An arginine in a surface loop, with glutamates and threonines close by, marks one side of this site on a DUF218 domain-containing protein. Beside it lie helices carrying a mix of hydrophobic and polar side chains. The binder is an 88-residue minibinder that meets the site with its first two helices. All structures and all changes in binding described here come from computation, with nothing measured.

Target sequence: MALPNHLIIRGETDTFIEHIKAGVRCLAQDYGNAVLVFSGGPTRNETTLSEAQSYANIASAHGYFNLISSSQDLVNSSKILIEDRALDSYHNVLFSLTLFYARFHTWPASLTIVSHAFKKFRLIDGHCAAIGFPLKRTAFVGIDPPGMASGENEAAIKGVGQAVDDWIADPHGRREKLAGKRAKRNPWRAWQGVFEEKIGKDDSAKGELVTQGAGEKETLVEDAPRPWE

Starting binder: QKELLESIKFYFRRSVENSSPETLRSNLKELGELLEDVAETVGAPEELKEEVKEFIEKAKDDDDATIEELVEEFEELHEKVEEAAEKQ

Structure prediction before any mutation:
């Protein structure tokens, strides 16, 4: 049995089905080696359904767009994972990495992020760099909404610049502004430790990833070597 | 089926909030097709299934249907299918 070594993350709060399809397409193109993670926690008061689970449900209902077989649900369950704790784009990446390790007991050799094209700098040069995953082993698949290039999206363009500035000032999202934004999006109190709660209490299960603090204050240690290097 | 209906509603609302009219129309067509599948699975009344089918046709390239009309229609149809699912 060959272990996967390619992690595909689709973790963006997303407004159209094309990003779901792009994630499934990436999986299909490297099916023997890749795993697709839908990432995003339950951010709405009215339901415990997470963003990640909703993406997976839509993909399944579409028959995975005829790109992979739905008749192999057992195989697909090991190829498509639900990361349902993340409350921002940094944690889409970090929690997907630790979910991958928790499931396969190895770190991925390569990483692909599927998102809005306008978020590339934040996700790659910001989050992946801050987490310390080698940028030479990351890829990005970007799709923008059609209106992103027009004046209609002036507020969205301004918001993109502000988000980049926030993460430059606070690369791990530990300061009040970014932590506060996560708190406002966490009505169900999803666990925010680096690993899932039951795993996070067992240092031997963390794959030599060095962290400090506990629970929602747990963070990566800046100068510690990374186990995927 | 209830979780799929929630997922459909989640995407519908996200599309209304964040998508261009062209993207929203395309998403509404795809969401309508999913809603039709749910209606079949839960045994919805034939009239409701026909309404969903007509909605899908309007979401294509129907010049007579506006985005505002499609959004309102989808909300009504989703609620009716949700009610039909609860009776099963």
């Amino acid at each position: 049995m060959a272990l996967p070594n390619h992690l595909i993350i689709r973790g963006e709060t997303d407004t159209f089905i094309e990003h779901i399809k792009a994630g499934v397409r990436c999986l299909a193109q490297d099916y023997g080696n890749a795993v697709l993670v839908f990432s995003g926690g339950p951010t709405r008061n009215e339901t415990t359904l997470s963003e990640a689970q909703s993406y997976a449900n839509i993909a399944s209902a579409h028959g995975y767009f005829n790109l992979i077989s739905s008749s192999q649900d057992l195989v697909n369950s090991s190829k498509i994972l639900i990361e349902d704790r993340a409350l921002d784009s940094y944690h889409n990446v970090l929690f997907s990495l630790t979910l991958f390790y928790a499931r396969f007991h190895t770190w991925p050799a390569s990483l692909t992020i599927v998102s809005h094209a306008f978020k590339k700098f934040r996700l790659i040069d910001g989050h992946c760099a801050a987490i310390g995953f080698p940028l030479k082993r990351t890829a990005f698949v970007g799709i923008d909404p059609p209106g992103m290039a027009s004046g209609e999206n002036e507020a969205a363009i301004k918001g993109v610049g502000q988000a980049v500035d926030d993460w430059i000032a606070d690369p791990h999202g530990r300061r009040e502004k970014l932590a506060g934004k996560r708190a406002k999006r966490n009505p169900w109190r999803a666990w925010q430790g680096v690993f899932e709660e039951k795993i996070g209490k067992d240092d031997s299960a963390k794959g030599e990833l060095v962290t400090q603090g506990a629970g929602e204050k747990e963070t990566l240690v800046e100068d510690a070597p990374r186990p995927w290097e | 089926q209830k979780e799929l209906l929630e997922s459909i509603k989640f995407y519908f609302r996200r599309s209304v909030e964040n998508s261009s009219p062209e993207t929203l129309r395309s998403n509404l067509k795809e969401l309508g097709e999913l809603l039709e599948d749910v209606a079949e699975t839960v045994g919805a009344p034939e009239e409701l299934k026909e309404e969903v089918k007509e909605f899908i046709e309007k979401a294509k390239d129907d010049d007579d249907a506006t985005i505002e009309e499609l959004v309102e229609e989808f909300e009504e149809l989703h609620e009716k299918v949700e009610e039909a699912a609860e009776k099963q």

The starting design is the current lead until something beats it, and each new design is built on the lead and compared with it.

The first design is R14L+E30D. Binder R14, on helix 1, touches target T15 and forms a salt bridge with E51, but also sits near the like charge of R44. Binder E30, on helix 2, lies against target I17 and H62. Computed binding hardly moves, so the lead stays. L14 keeps the T15 contact and D30 keeps I17. Losing a salt bridge may be offset by losing a repulsion.

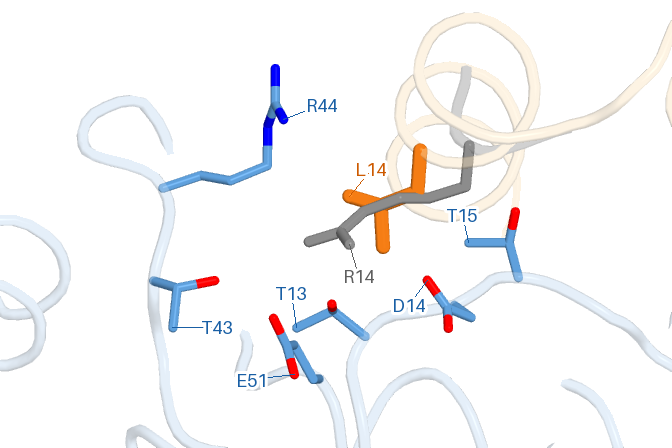
R14L near target T15, R44 and E51, with the old side chain in gray, the new one in orange and target residues in blue. These views use one predicted model apiece and draw its polar contacts as dashes; the description keeps to bonds found in a majority of the models.

S7I+S15N changes two serines on helix 1. Binder S7 sits against target S54 and I58 and hydrogen-bonds to N57, while binder S15 only grazes target T15. The modelled interaction gets much weaker, and no reliable pose emerges. Isoleucine cannot make serine's side-chain hydrogen bond and may be too bulky so near the target helix, though S15N could be responsible too.

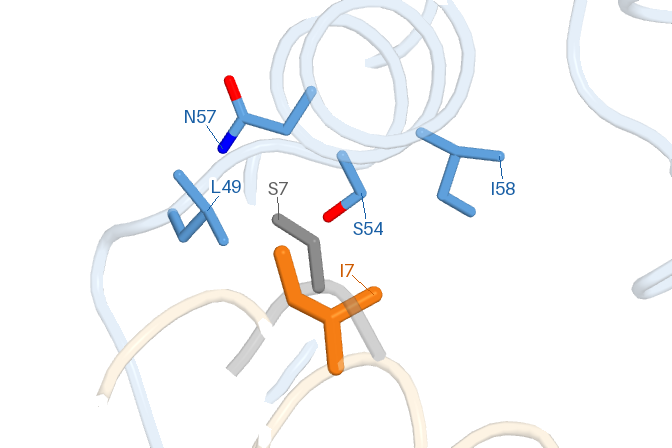
S7I with target L49, S54, N57 and I58.

F10L acts on a helix 1 phenylalanine that rests against target R44, E51 and S54. Computed binding goes up sharply, and this becomes the current lead. L10 retains only the R44 contact, while binder R14 now lies against target E51. A smaller hydrophobic group probably fits this largely polar spot better than a rigid ring, letting its neighbors settle.

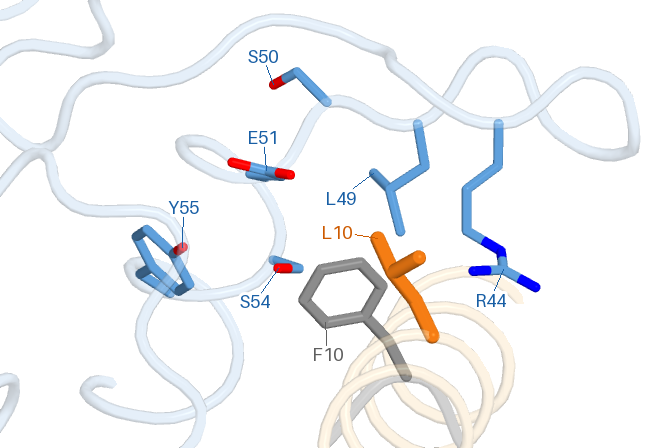
F10L with target R44, L49, E51 and S54.

Next is R14F, replacing the arginine that touches target T15 and pairs with E51. The modelled interaction is about as strong as before, and the lead is unchanged. F14 lies against target T15, R44 and E51, so the ring's surface contact may make up for the missing salt bridge.

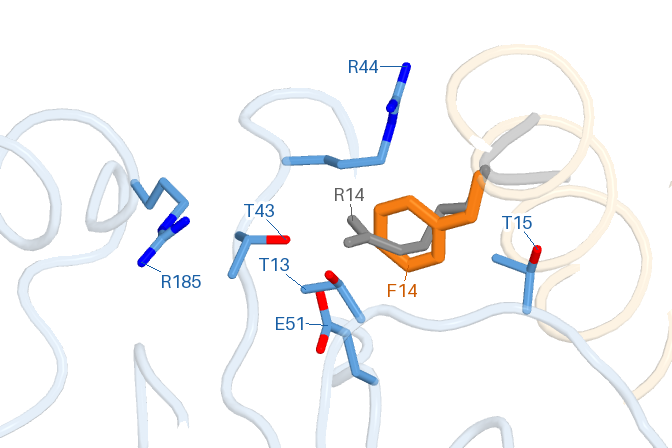
R14F with target T15, R44 and E51.

In L10K+E22Q, binder L10 starts out against target R44, and binder E22, on helix 2, only brushes target P146 and G147. Computed binding drops steeply, and the model cannot place the binder with any certainty. A lysine beside R44 would bring two positive charges together, which is the likelier cause, although the pair does not isolate it.

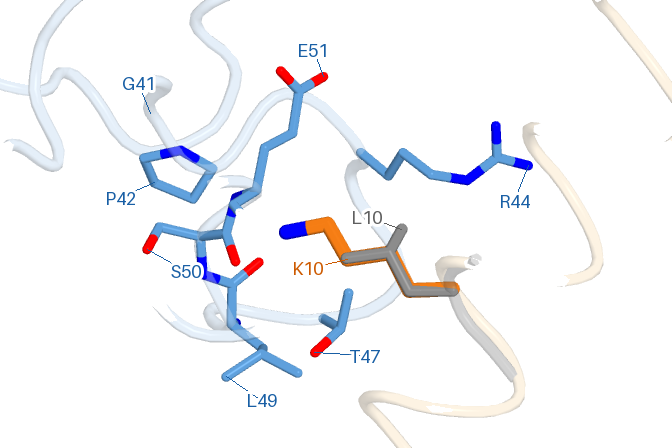
L10K, with the variant laid onto the earlier design's pose, near target R44, T47, L49 and E51.

R13N replaces a helix 1 arginine that forms a salt bridge with target E46 while sitting close to target R44. The result is no real change in computed binding, and the replacement is not kept. N13 hardly reaches either residue, so an attraction and a repulsion seem to disappear together.

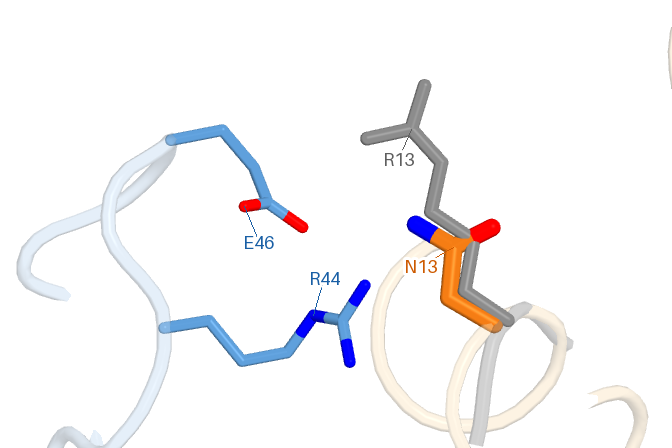
R13N with target R44 and E46.

E3K+L10I pairs two replacements on helix 1. Binder E3 touches target L49 and hydrogen-bonds to N57, and binder L10 touches target R44. The modelled interaction gets weaker. K3 makes only glancing contact with L49 and N57, while I10 lies against T47 and L49 instead of R44. Either the lost hydrogen bond or isoleucine's different branching could account for it.

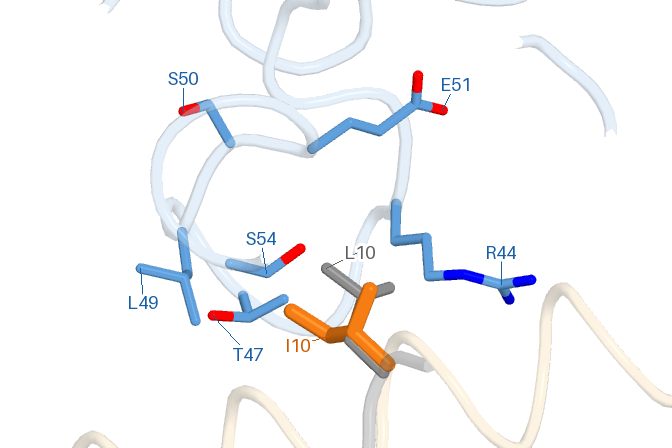
L10I with target R44, T47, L49 and E51.

E17D shortens the helix 1 glutamate that forms a salt bridge with target R44. Computed binding stays level, and the lead stands. D17 makes the same bridge, which suggests that either acid can reach the flexible arginine.

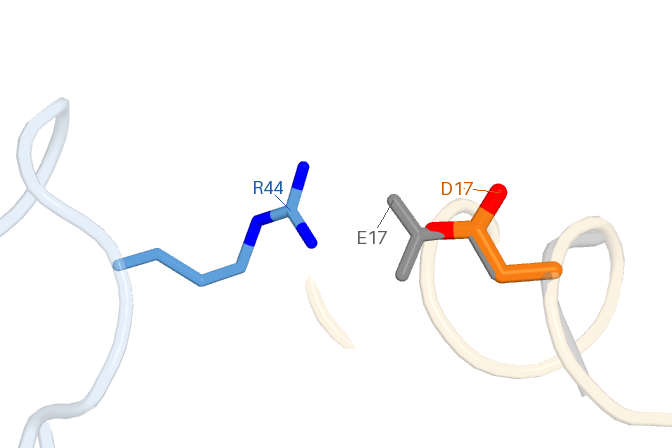
E17D with target R44.

R14H+N27I involves both helices. Binder R14 touches target T15 and pairs with E51, and binder N27, on helix 2, hydrogen-bonds to the backbone of target T15. Here computed binding goes down. H14 touches target T13, I27 meets target F16, and binder Y11 loses contact with target I20 and Y55. Since other residues at position 14 give up the salt bridge without a net cost, I suspect the lost backbone hydrogen bond, but histidine may also fit poorly.

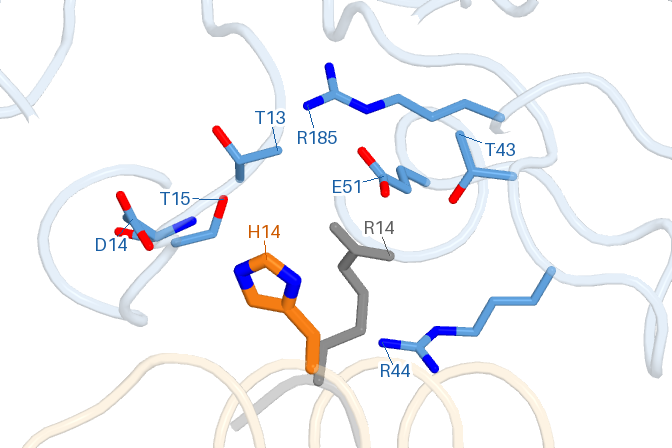
R14H with target T13, T15, R44 and E51.

S15F puts a ring in place of the binder serine that skims target T15. The modelled interaction weakens greatly. F15 does reach target T15 and F16, but the hydrogen bond from binder S19 to T15 disappears, as does binder E30's contact with target H62. The ring probably crowds this stretch of the target, disturbing more than it adds.

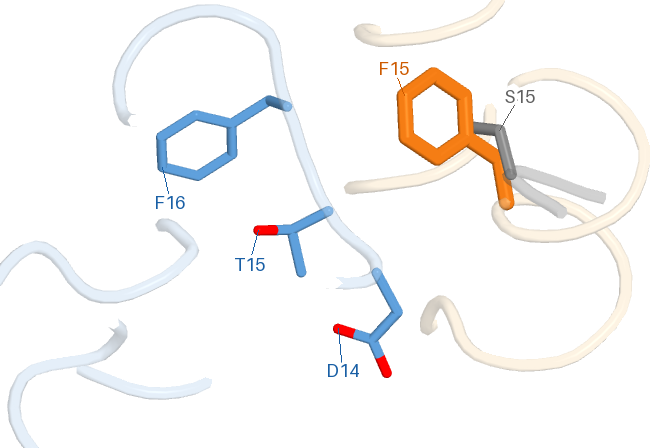
S15F with target D14, T15 and F16.

E3Q+L10G alters the glutamate that touches target L49 and hydrogen-bonds to N57, along with the leucine against target R44. Computed binding falls a long way. Q3 keeps L49 but loses the hydrogen bond, G10 scarcely meets R44, and binder E17's salt bridge to R44 is gone. Glycine leaves a gap and tends to destabilize helices, though the cost cannot be divided between the two replacements.

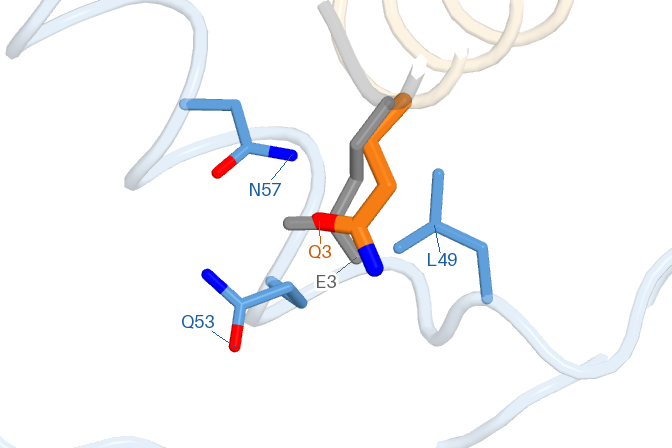
E3Q with target L49, Q53 and N57.

Y11L replaces a helix 1 tyrosine that contacts target T15, I17, I20, Y55 and I58 and hydrogen-bonds to the backbone of F16 and I17. The modelled interaction gets stronger, making this the current lead, with F10L carried along. L11 sits against just F16 and I58. Meanwhile binder L10 gains contact with target L49, and binder R14 with target F16. The contact losses alone would not predict this result, but leucine may suit the hydrophobic patch and allow the helix to seat better.

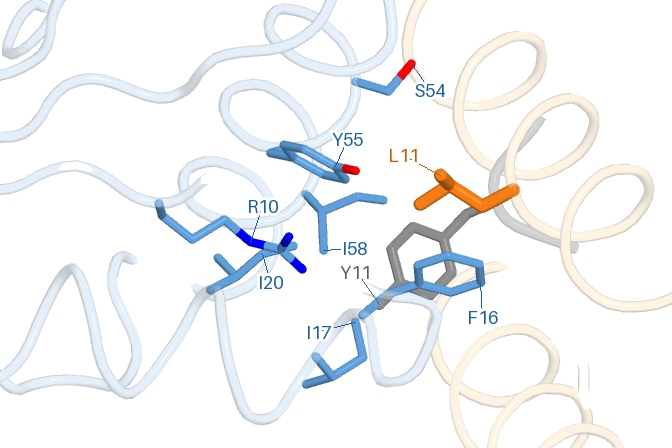
Y11L with target F16, I17, I20, Y55 and I58.

R13N+R14F combines two earlier replacements. In the current lead, binder R13 is only loosely in touch with target R44 and E46. Binder R14 lies against target F16, pairs with E51 and hydrogen-bonds to the backbone of T13. Computed binding goes up, and both are carried forward in the new lead. N13 now touches R44 and hydrogen-bonds to E46, while F14 lies against target D14, F16 and E51. Neither helped alone before Y11L, so the gain may depend on the pairing, on the contacts rearranged around L11, or on both.

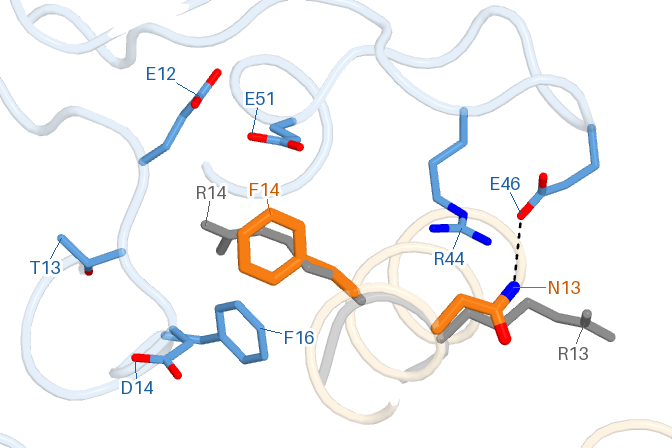
R13N+R14F with target D14, F16, R44, E46 and E51.

E30L changes the helix 2 glutamate that touches target I17 and sits near the like charge of target E18. The modelled interaction comes out weaker. L30 still touches I17, and binder T23 loses its contact with target D14. Removing a repulsion beside a hydrophobic residue might be expected to help, so the contacts offer no clear explanation.

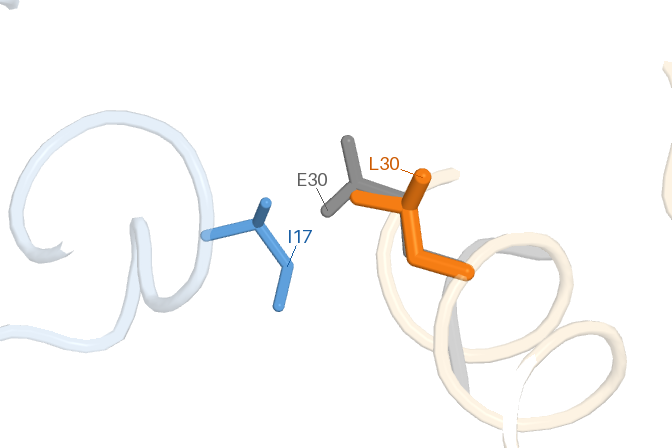
E30L with target I17.

E22A removes a binder acid that now lies close to target E152. Computed binding is essentially unchanged, and the lead remains. A22 just brushes target P146. The repulsion at this edge of the interface is presumably mild.

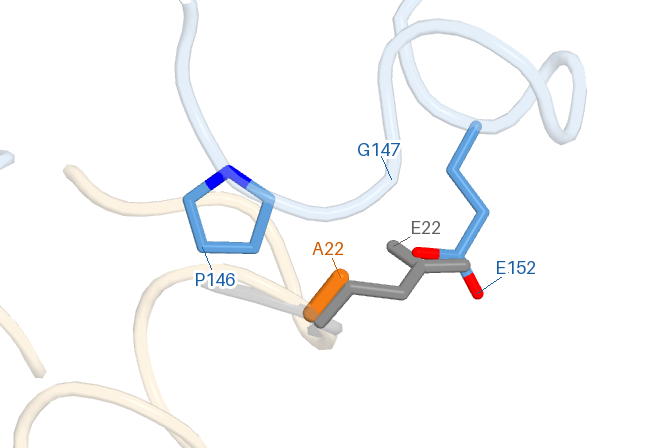
E22A with target P146, G147 and E152.

L28A+E30D falls on helix 2, where binder L28 has no consistent contact with the target and binder E30 touches target I17 near E18. The modelled interaction holds steady, so neither is adopted. A28 also stays clear of the target, D30 keeps I17, and binder L11 trades target I58 for Y55. As in the first design, aspartate appears to be an acceptable stand-in at position 30.

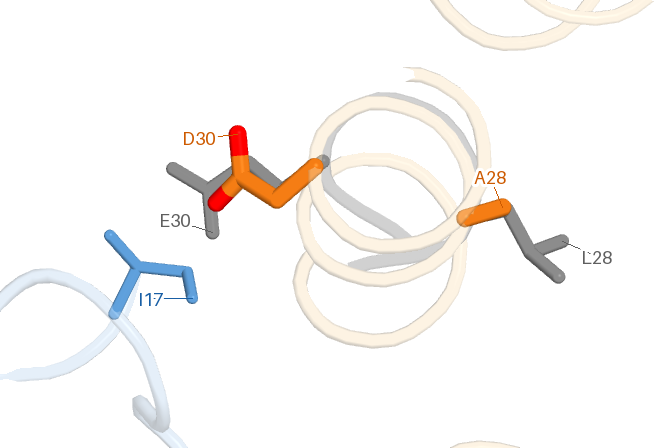
E30D, from L28A+E30D, with target I17.

D64E lengthens an acid in a binder loop that makes no lasting contact with the target. There is no appreciable shift in computed binding. E64 stays away from the target too, which is probably why.

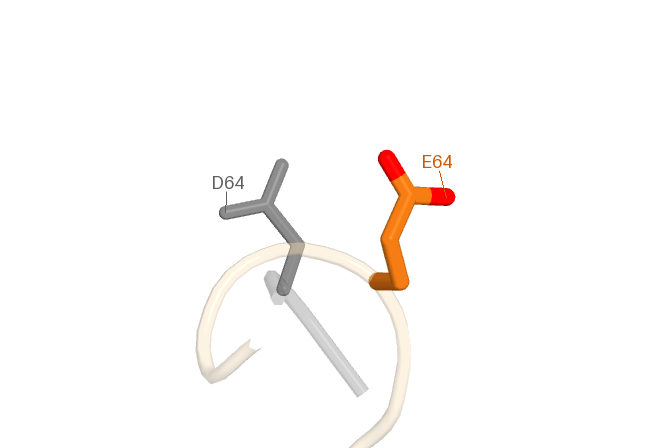
D64E, with no target residue close enough to be drawn.

The best design overall is therefore F10L+Y11L+R13N+R14F. Its predicted binding is much stronger than the starting design's, and its interface is modelled with confidence.

Final binder: QKELLESIKLLFNFSVENSSPETLRSNLKELGELLEDVAETVGAPEELKEEVKEFIEKAKDDDDATIEELVEEFEELHEKVEEAAEKQ

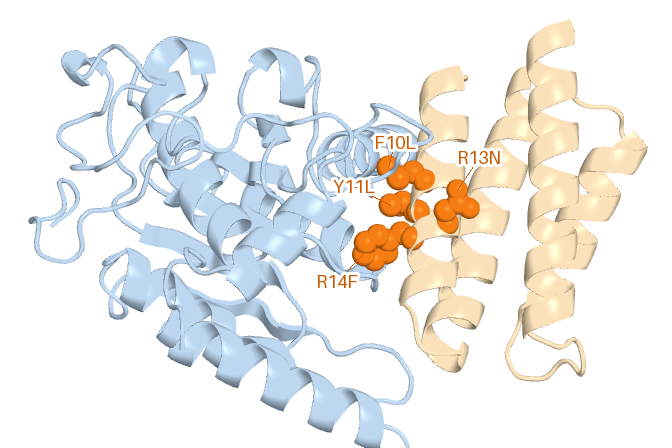
The whole final complex, with the target in pale blue, the binder in pale orange and the side chains that differ from the start as orange spheres.

For this target, the predictions favor a first helix with medium-sized hydrophobic side chains at its center. Leucine at binder position 10 ends up against target T47, L49 and E51, and leucine at 11 against F16, S54 and I58. Each does better than the aromatic residue it replaces. With those in place, the model prefers asparagine at 13, hydrogen-bonded to target E46, together with phenylalanine at 14 against target F16 and E51.

Around that center, the predictions favor keeping the polar contacts: binder E3 and S7 to target N57, an acid at 17 to target R44, and binder N27 to the backbone of the loop at target D14. The evidence for 3, 7 and 27 comes only from paired replacements. Binder position 15 seems best kept small, and an acid at 30 does better than leucine. Binder L4 and L34 contact target I58 and E6 hydrogen-bonds to target T47, but these three are untested.

The main thing to avoid, going by the model, is bulk at binder position 15. Isoleucine at 7 and lysine, glycine or isoleucine at 10 are also suspect, though each appears only alongside another replacement. Alanine at 22 or 28 and glutamate at 64 make little predicted difference.